# A nanobody against SecB, one side chain at a time

The target is the preprotein translocase subunit SecB from Rikenellaceae, possibly just one domain of it: MNTETNILFSLESIEEILYSISSCDSMAHTCINRETLRVQFMTQTFLNIKNNQVKIKVGTKYDIQEVSVLNLELLFVFGINNIDNLVSVDRDNMKLNFKADLIPTFINVAIGGMRGVLYEKVKSTILEAYPLPLIDLQELIKQNTFHVEE

The starting binder is a 124-residue nanobody (VHH): QVQLQESGGGLVQAGGSLRLSCAASEHTSSILAMGWFRQAPGKEREFVAAINWKGTKTYYADSVKGRFTISRDNAKRTQYLQMSSLKPEDTAVYYCAATNVVGRPAIPERYDYWGQGTQVTVSS

Here is the predicted structure of the unmutated complex.
């Protein structure tokens, strides 16, 4: 086994990008149940080749009867010992060449972290009973976009 | 930070030609493609054309294919959209844009850098 091809990574930071939640009075006048509540989830992946970082941005929105009541966005920053062993950018064809399948792992870490932060944010609100739903990871990965950073 | 500035818009008669230019303040290693989009009043912004950063691959909306040509001059950091056989339906504000997002360059939501726009009006 060639240990020089092993990819070492760490979670360097979790950053809150956006947080808003409607007042308790506003939510108290709504009919909340599984039919009136809509939860959306998104991810974006940022590749900073120069700094050896992969960043996962995760976002969720809760709507009750089509009115937005909660919006949370977090950024998970992963440091990679040598990002060139993970991915290269084919600029001519606007493609990425992945050498290892670590992005789903990073997205899973971000989903888990988001669920924990959301739990704390919605404690003592009517949304406390509605944790972040289980996420179809394969669908989320298909919709995830990759952004090249300087 | 990339900043984009369009020029070359104006009024032209149907069947005429016009050349749009887009100057970039700098090239960065993260930019993968440059594009042109247009928006007529009351309509959504639509894709017109795109070119990869190297200038070797071009992409066109079906509505302009064969009439419009995108090119770039890397030494001047400038993109060009040569528009020929113009129709009144081509009337719109034209925007230059740049993307660092991997994948198809025809999706406006994937462009993070936009110019201010230049008006093109095609009279009948």
């Amino acid at each position: 086994m060639n240990t020089e091809t092993n990819i070492l990574f760490s979670l360097e930071s979790i950053e809150e990008i956006l947080y808003s939640i409607s007042s308790c009075d506003s939510m108290a006048h709504t009919c909340i149940n599984r039919e009136t509540l809509r939860v959306q989830f998104m991810t974006q992946t940022f590749l900073n080749i120069k700094n050896n970082q992969v960043k996962i941005k995760v976002g969720t929105k809760y709507d009750i009867q089509e009115v937005s009541v909660l919006n949370l966005e977090l950024l998970f920053v992963f440091g990679i010992n040598n990002i060139d062993n993970l991915v290269s950018v084919d600029r001519d064809n606007m493609k990425l060449n992945f050498k290892a399948d670590l992005i789903p792992t990073f997205i899973n870490v971000a989903i888990g972290g988001m669920r924990g932060v959301l739990y704390e944010k919605v404690k003592s609100t009517i949304l406390e009973a509605y944790p972040l739903p289980l996420i179809d990871l394969q669908e989320l990965i298909k919709q995830n976009t990759f952004h090249v950073e300087e | 930070q990339v900043q984009l500035q369009e020029s070359g818009g104006g009024l032209v008669q149907a069947g005429g030609s016009l050349r749009l230019s887009c100057a970039a303040s700098e090239h960065t290693s993260s930019i993968l493609a440059m594009g042109w989009f247009r928006q007529a009043p009351g309509k959504e912004r639509e894709f017109v054309a795109a070119i990869n950063w190297k200038g070797t691959k071009t992409y066109y909306a079906d509505s302009v294919k064969g009439r419009f040509t995108i090119s770039r001059d890397n030494a001047k950091r400038t993109q060009y959209l040569q528009m020929s056989s113009l129709k009144p339906e081509d009337t719109a504000v034209y925007y230059c844009a740049a993307t660092n997002v991997v994948g198809r360059p025809a999706i406006p939501e994937r462009y993070d850098y936009w110019g201010q726009g230049t008006q093109v009006t095609v009279s009948s």

The site joins two stretches of the target. One runs from V89 to L96, with R91, D92 and N93 in a helical turn between strand residues. The other is the C-terminal end, a strand from T145 to V148 followed by E149 and E150 in a loop. Residues are numbered sequentially along each chain, without an antibody numbering scheme.

The nanobody uses all three of its binding loops. CDR1 lies against target R91 and V148 to E150, CDR2 meets target R91 to M94, and CDR3 makes backbone hydrogen bonds with target M94, F146 and V148. However believable they look, all the structures and binding effects here are computed, not measured. Each step changes the current lead, meaning the best design so far, and is compared with it.

## Between target R91 and V148

Step 1 is L32Y+Y59W, which is predicted to diminish binding sharply. In the starting design, binder L32 in CDR1 rests against target R91 and V148, while Y59 in CDR2 lies against target M94. Both replacements are bulkier, and the model cannot place the variant with confidence. Crowding is a reasonable guess, though this pair cannot tell us which position is responsible.

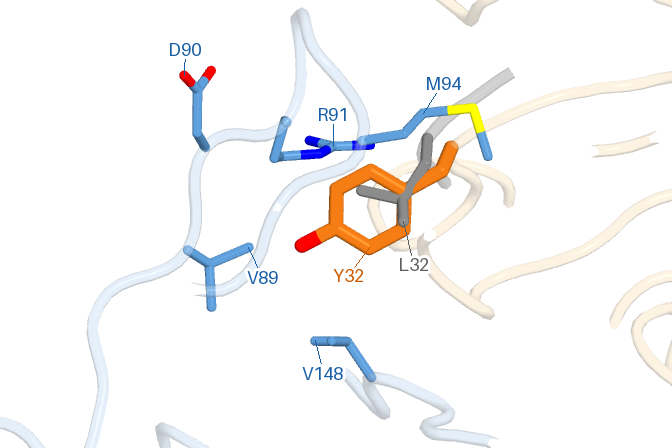
L32Y near target R91, M94 and V148, with the old side chain in gray, the new one in orange and target residues in blue. The close-ups each come from a single predicted structure, whose polar contacts are dashed; the text goes by what most predictions agree on, which may be fewer bonds.

Step 2 tries L32W alone, and by the model the result is far less likely to bind. Again there is no reliable bound structure, but this time a single position accounts for it. Leucine suits the greasy surface offered by target V148 and the hydrocarbon stem of R91. Tryptophan is hydrophobic too, so its large, rigid ring system is the likelier problem.

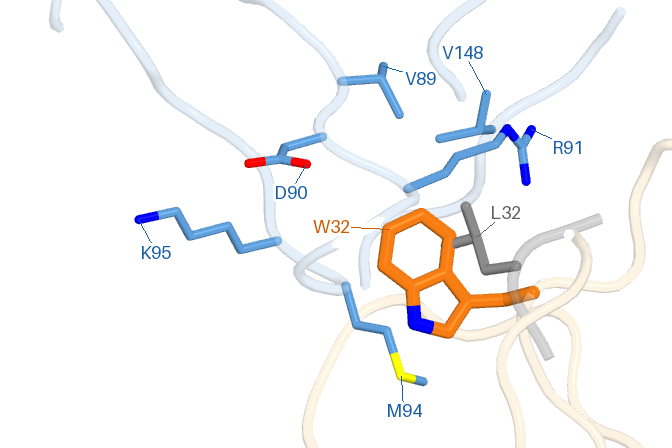
L32W with target V89, R91, M94 and V148 around it.

## CDR3 and its neighbouring loops

M34T+R110H, step 3, is predicted to boost binding. Binder position 34 has no consistent contact with the target as either methionine or threonine. In CDR3, R110 only grazes target T145, whereas H110 settles against it. A compact ring may sit more readily on threonine than a long, mobile arginine does, but M34T could also be acting from within the nanobody. Both changes are carried into the new lead.

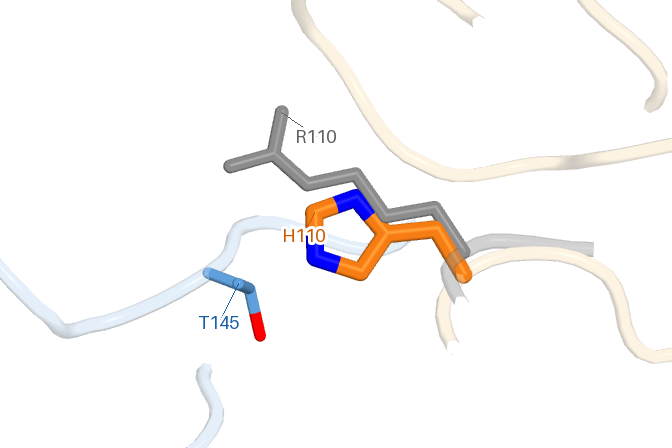
R110H beside target T145.

In step 4, L32F+N52Y is predicted to be very harmful. Binder L32 now touches target M94 as well as R91 and V148. N52, in CDR2, also touches M94 and hydrogen-bonds to the backbone of target D92. The variant has no dependable pose, perhaps because it brings two aromatic rings to the same small patch and gives up the asparagine's amide.

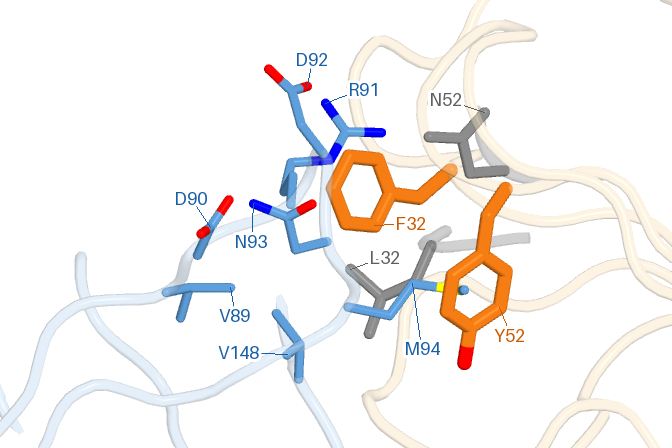
L32F+N52Y laid onto the earlier design's pose, near target R91, D92, M94 and V148.

Step 5, P105L+H110K, makes the nanobody much less likely to bind, by the model. In the lead, binder P105 leans on target M94 and H110 on target T145. The variant cannot be docked confidently, so its contacts are unknown. Proline restricts the backbone and histidine offers a flat face, so replacing both with flexible side chains may loosen CDR3.

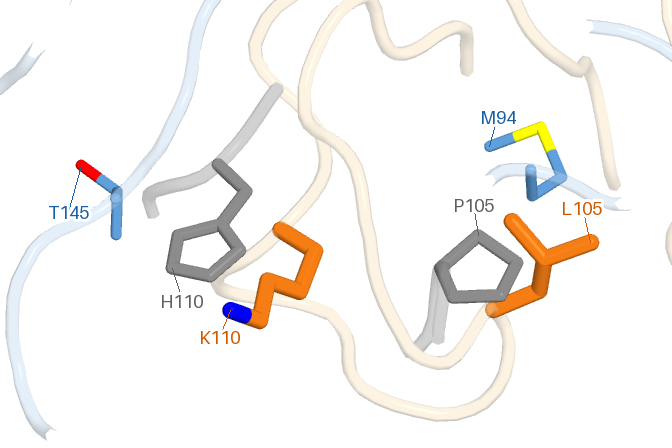
P105L+H110K with target M94 and T145.

## Around target R91 and the acidic tail

Step 6 makes W53Y, which is predicted to be harmless but no improvement. Binder W53, in CDR2, lies against target R91 and hydrogen-bonds to target D92. Tyrosine keeps the R91 contact and loses the hydrogen bond. Aromatic rings pair well with arginine, and the tie suggests that this contact matters more than the bond to D92. The current lead keeps its tryptophan.

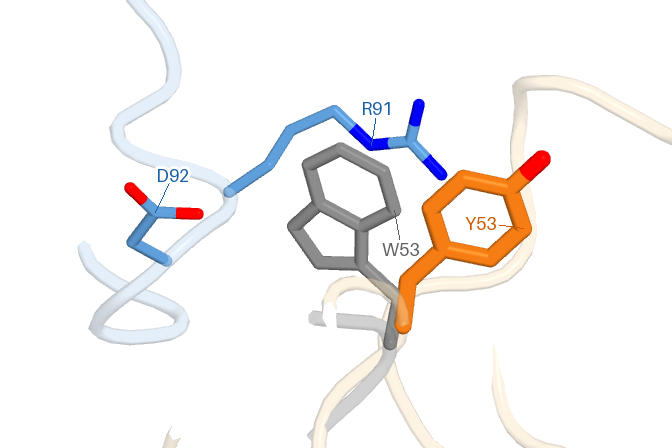
W53Y next to target R91 and D92.

For S29V+G103S, step 7, the model predicts a steep drop in binding. Binder S29 hydrogen-bonds through its backbone to target R91 and E150, and through its side chain to E150. G103 in CDR3 makes a backbone-to-backbone bond with target M94. No trustworthy complex emerges for the variant. Valine has no hydroxyl to offer E150, and serine may not fit where glycine lets the two backbones meet, so either could be at fault.

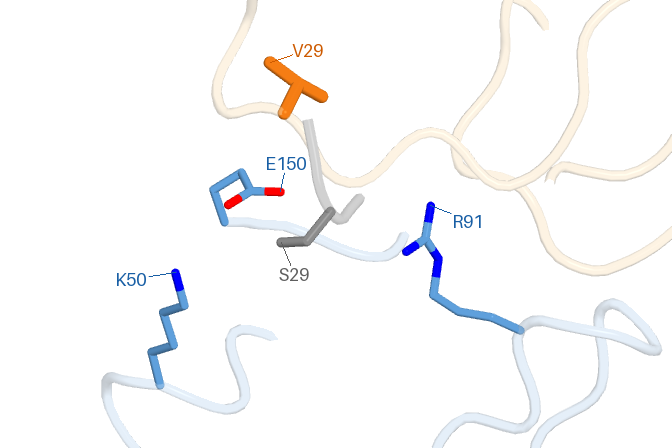
S29V laid onto the earlier design's pose, with target K50, R91 and E150.

With step 8, T28S+A106I, the nanobody is more likely to bind, by the model. Binder T28 only brushes target R91 and E150, while S28 makes a backbone hydrogen bond to R91. Shedding threonine's methyl group may let CDR1 sit closer. Position 106 in CDR3 makes no lasting target contact as alanine or isoleucine, although it could affect the loop's shape, so the credit stays with the pair. This becomes the current lead.

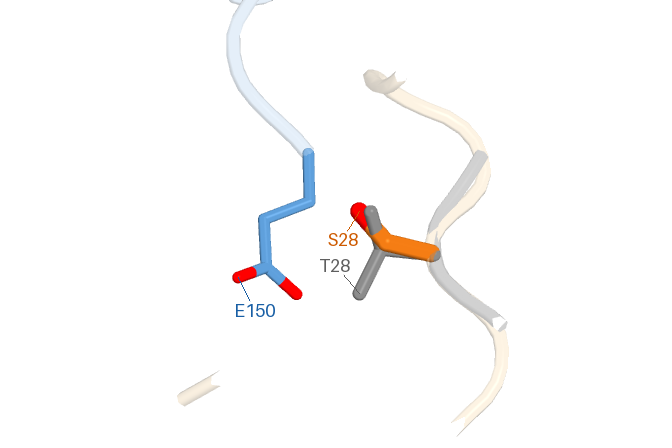
T28S near target E150.

Step 9 brings S28D+S30P, predicted to diminish binding greatly. Binder D28 lacks the serine's backbone bond to target R91 and puts a negative charge close to target E150. P30 still lies along target V148, E149 and E150, as S30 does. Elsewhere, the binder loses the bond from S29 to R91, the contact between L32 and V148, and the bond from W53 to D92. Charge repulsion, a stiffened loop or both may be shifting the nanobody on the site.

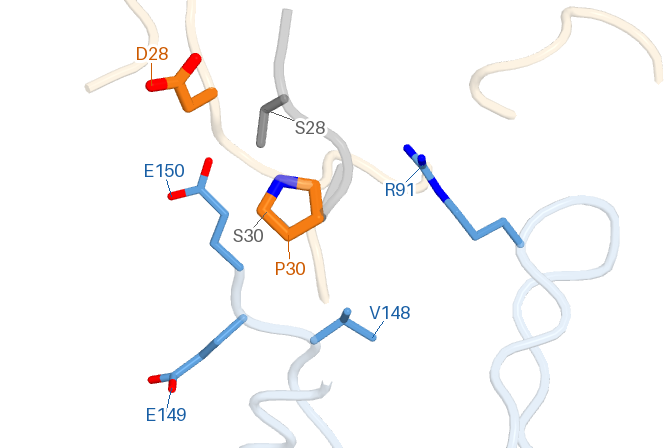
S28D+S30P with target R91, V148, E149 and E150.

Next, in step 10, S29I+L32F is predicted to do serious harm to binding. Binder I29 keeps the backbone bond to target R91. F32 retains leucine's contacts with target R91 and V148 and also reaches V89 and M94. The contacts do not explain the result, although strain from the larger side chains is possible. Touching more of the target does not guarantee a better fit.

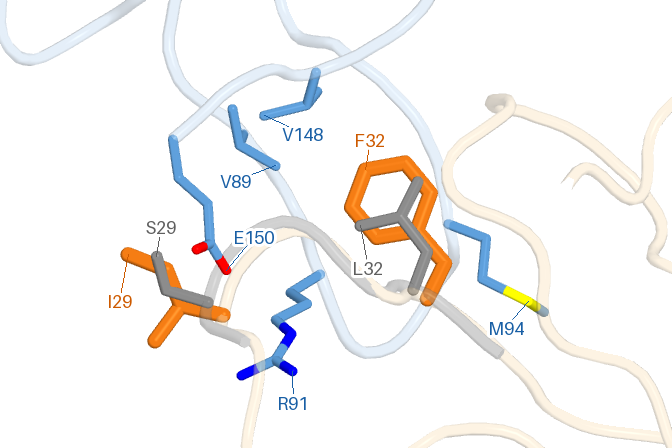
S29I+L32F among target V89, R91, M94, V148 and E150.

## The far end of CDR3

Step 11 is the single change D112K, and it is predicted to be helpful. Neither aspartate nor lysine at this binder position touches the target consistently, and the backbone bond from binder S29 to target R91 is actually lost. Direct contacts therefore offer no explanation. Turning a negative charge positive might suit the target's acidic tail from a distance, or it might alter how CDR3 sits. K112 joins the current lead.

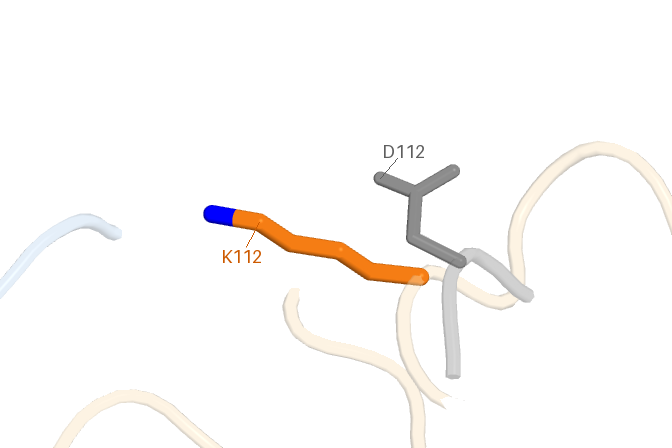
D112K, with no target residue close enough to be drawn.

## CDR1 against the target's two stretches

Step 12 tests L32Y by itself, and predicted binding falls a long way. Binder L32 nestles among target R91, M94 and V148, while the tyrosine variant yields no convincing pose. This suggests that L32Y could have been enough to cause the outcome of step 1. Like tryptophan, tyrosine seems to be the wrong shape for this space.

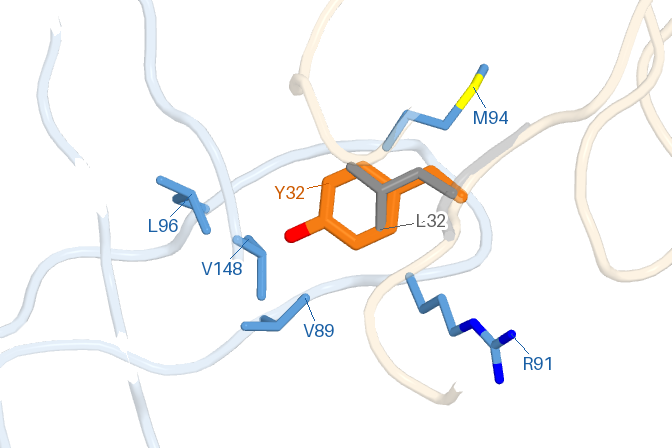
L32Y surrounded by target V89, R91, M94, L96 and V148.

H27R+S30R, step 13, is far less likely to bind, by the model. Binder position 27 has no regular target contact before or after. R30 forms a salt bridge with target E150 and still touches V148, but drops serine's contact with E149. Meanwhile binder S29 regains its bond to target R91, and L32 comes away from target M94. The salt bridge does not rescue the pair, perhaps because exposed ion pairs earn little in water and the added arginines unsettle CDR1.

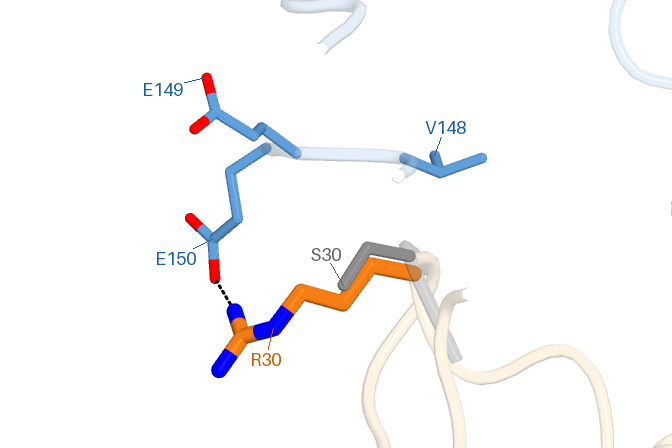
S30R alongside target V148, E149 and E150.

In step 14, S29Y+G103S is predicted to weaken binding severely. Binder S29 is now only at the fringe of target R91 and E150, whereas Y29 lies against both and bonds to them through its backbone. Binder V102 also gains contact with target M94. However, S103 loses glycine's backbone bond to M94 and hardly reaches it. Binder N52 lets go of M94 too, and S28 loses its bond to R91. Both variants carrying G103S fare badly, which makes it a suspect, but each also changes position 29.

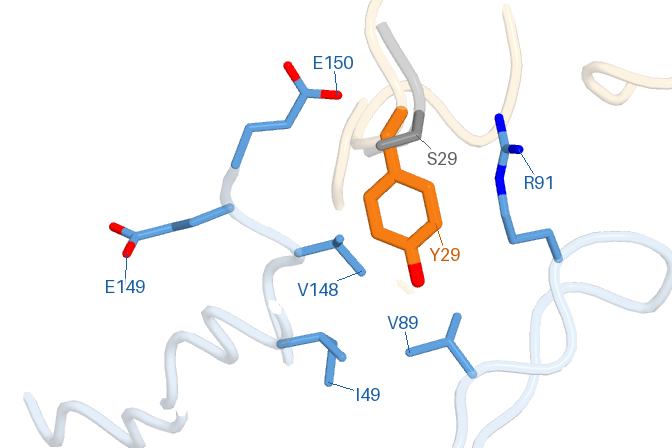
S29Y with target R91, V148, E149 and E150 nearby.

## CDR2 and the helical turn

Step 15, W53R+K57T, comes out as strongly harmful in the prediction. Binder R53 still touches target R91 and trades tryptophan's hydrogen bond to D92 for a salt bridge, but its positive charge now sits beside that of R91. The shorter T57 loses lysine's hydrogen bond to target N93. The backbone bonds to R91 also shift, with binder S28 and I31 losing theirs and S29 gaining one. Repulsion and the missing N93 bond are both plausible causes.

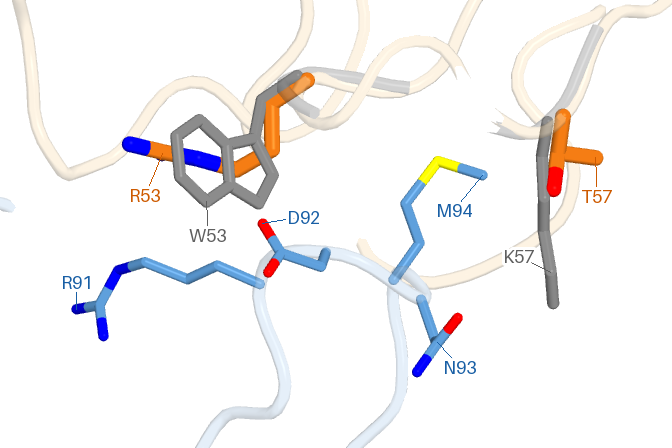
W53R+K57T facing target R91, D92, N93 and M94.

N52V, step 16, is predicted to diminish binding. Valine preserves the contact with target M94, but its side chain cannot make asparagine's hydrogen bond to the backbone of target D92. Binder W53 then slips off R91, and K54 loses its close packing against D92. In CDR1, A33 reaches target M94, and the backbone bond to R91 moves from S28 to S29. The asparagine's bond probably helps hold CDR2 in position on the turn.

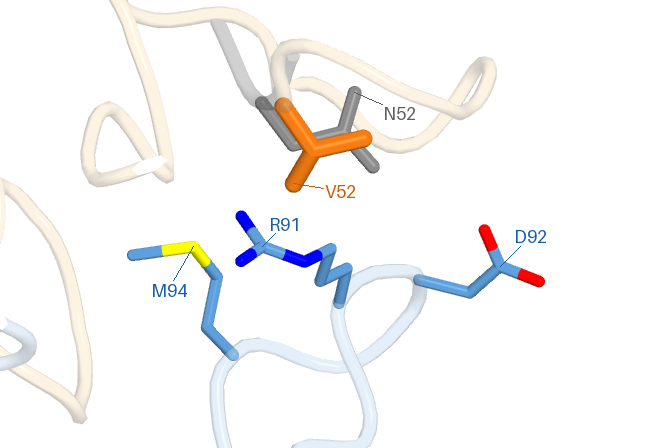
N52V close to target R91, D92 and M94.

Step 17 combines H27S+L32D, and the model makes this variant much less likely to bind. Binder H27 has no stable target contact to lose, while L32 sits among target R91, M94 and V148. The complex can no longer be modelled with confidence. Aspartate could in principle pair with R91, but burying its charge against methionine and valine is probably costly. A contribution from H27S cannot be excluded.

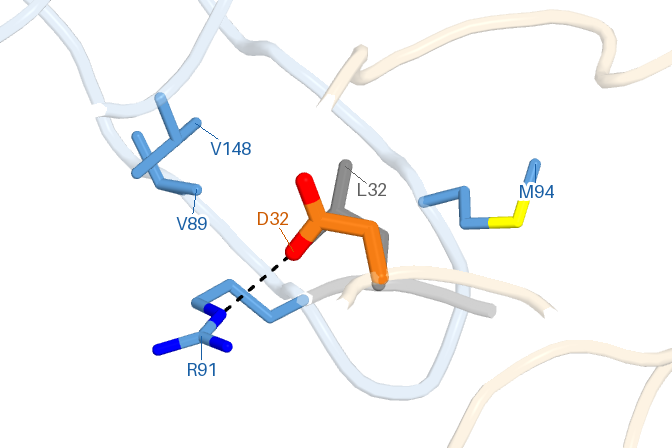
L32D amid target V89, R91, M94 and V148.

## The whole interface

The best design overall is the lead from step 11, carrying T28S+M34T+A106I+R110H+D112K: QVQLQESGGGLVQAGGSLRLSCAASEHSSSILATGWFRQAPGKEREFVAAINWKGTKTYYADSVKGRFTISRDNAKRTQYLQMSSLKPEDTAVYYCAATNVVGRPIIPEHYKYWGQGTQVTVSS

It is predicted to bind far better than the starting nanobody, and its interface is modelled with confidence. Of the five changed positions, only S28 and H110 consistently touch the target, with S28 now hydrogen-bonding to target E150 as well as R91.

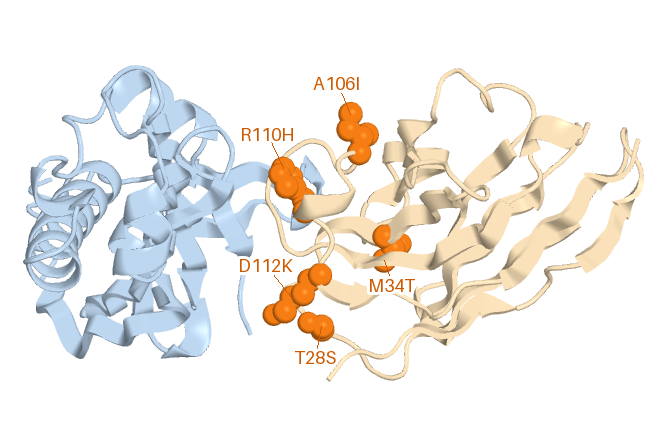
The whole final complex, with the target in pale blue, the binder in pale orange and the side chains that differ from the start as orange spheres.

## What this target wants from a binder

The predictions favor a medium-sized aliphatic side chain at binder position 32, between target R91, M94 and V148. Leucine fills that role, and every variant with an aromatic ring or aspartate there fares much worse. Nearby, they favor small serines at binder positions 28 to 30, where S28 and I31 offer their backbones to target R91 and S30 follows the tail.

In CDR2, the predictions favor asparagine at 52 for the backbone of target D92 and an aromatic ring at 53, tryptophan or tyrosine, against R91. The favored design also keeps K54 paired with target D92, K57 bonded to N93 and Y59 against M94.

CDR3 supplies backbone pairing, from binder N100 to target V148, V102 to F146 and G103 to M94. Around it, V101 meets target H147, V102 covers K95 and L96, P105 rests on M94 and H110 on T145. Positions 100 to 102 are never varied, so their importance is inferred from the structure. Away from the contacts, lysine at 112 is favored in its own right, while T34 and I106 are supported only as members of pairs.

The predictions argue against extra bulk in CDR1 and against losing G103 or P105. They also discourage a negative charge beside target E150 or a positive one beside target R91, although these warnings all come from paired changes. A new salt bridge or a wider contact is not enough by itself, since the designs the model prefers keep the existing fit of all three loops.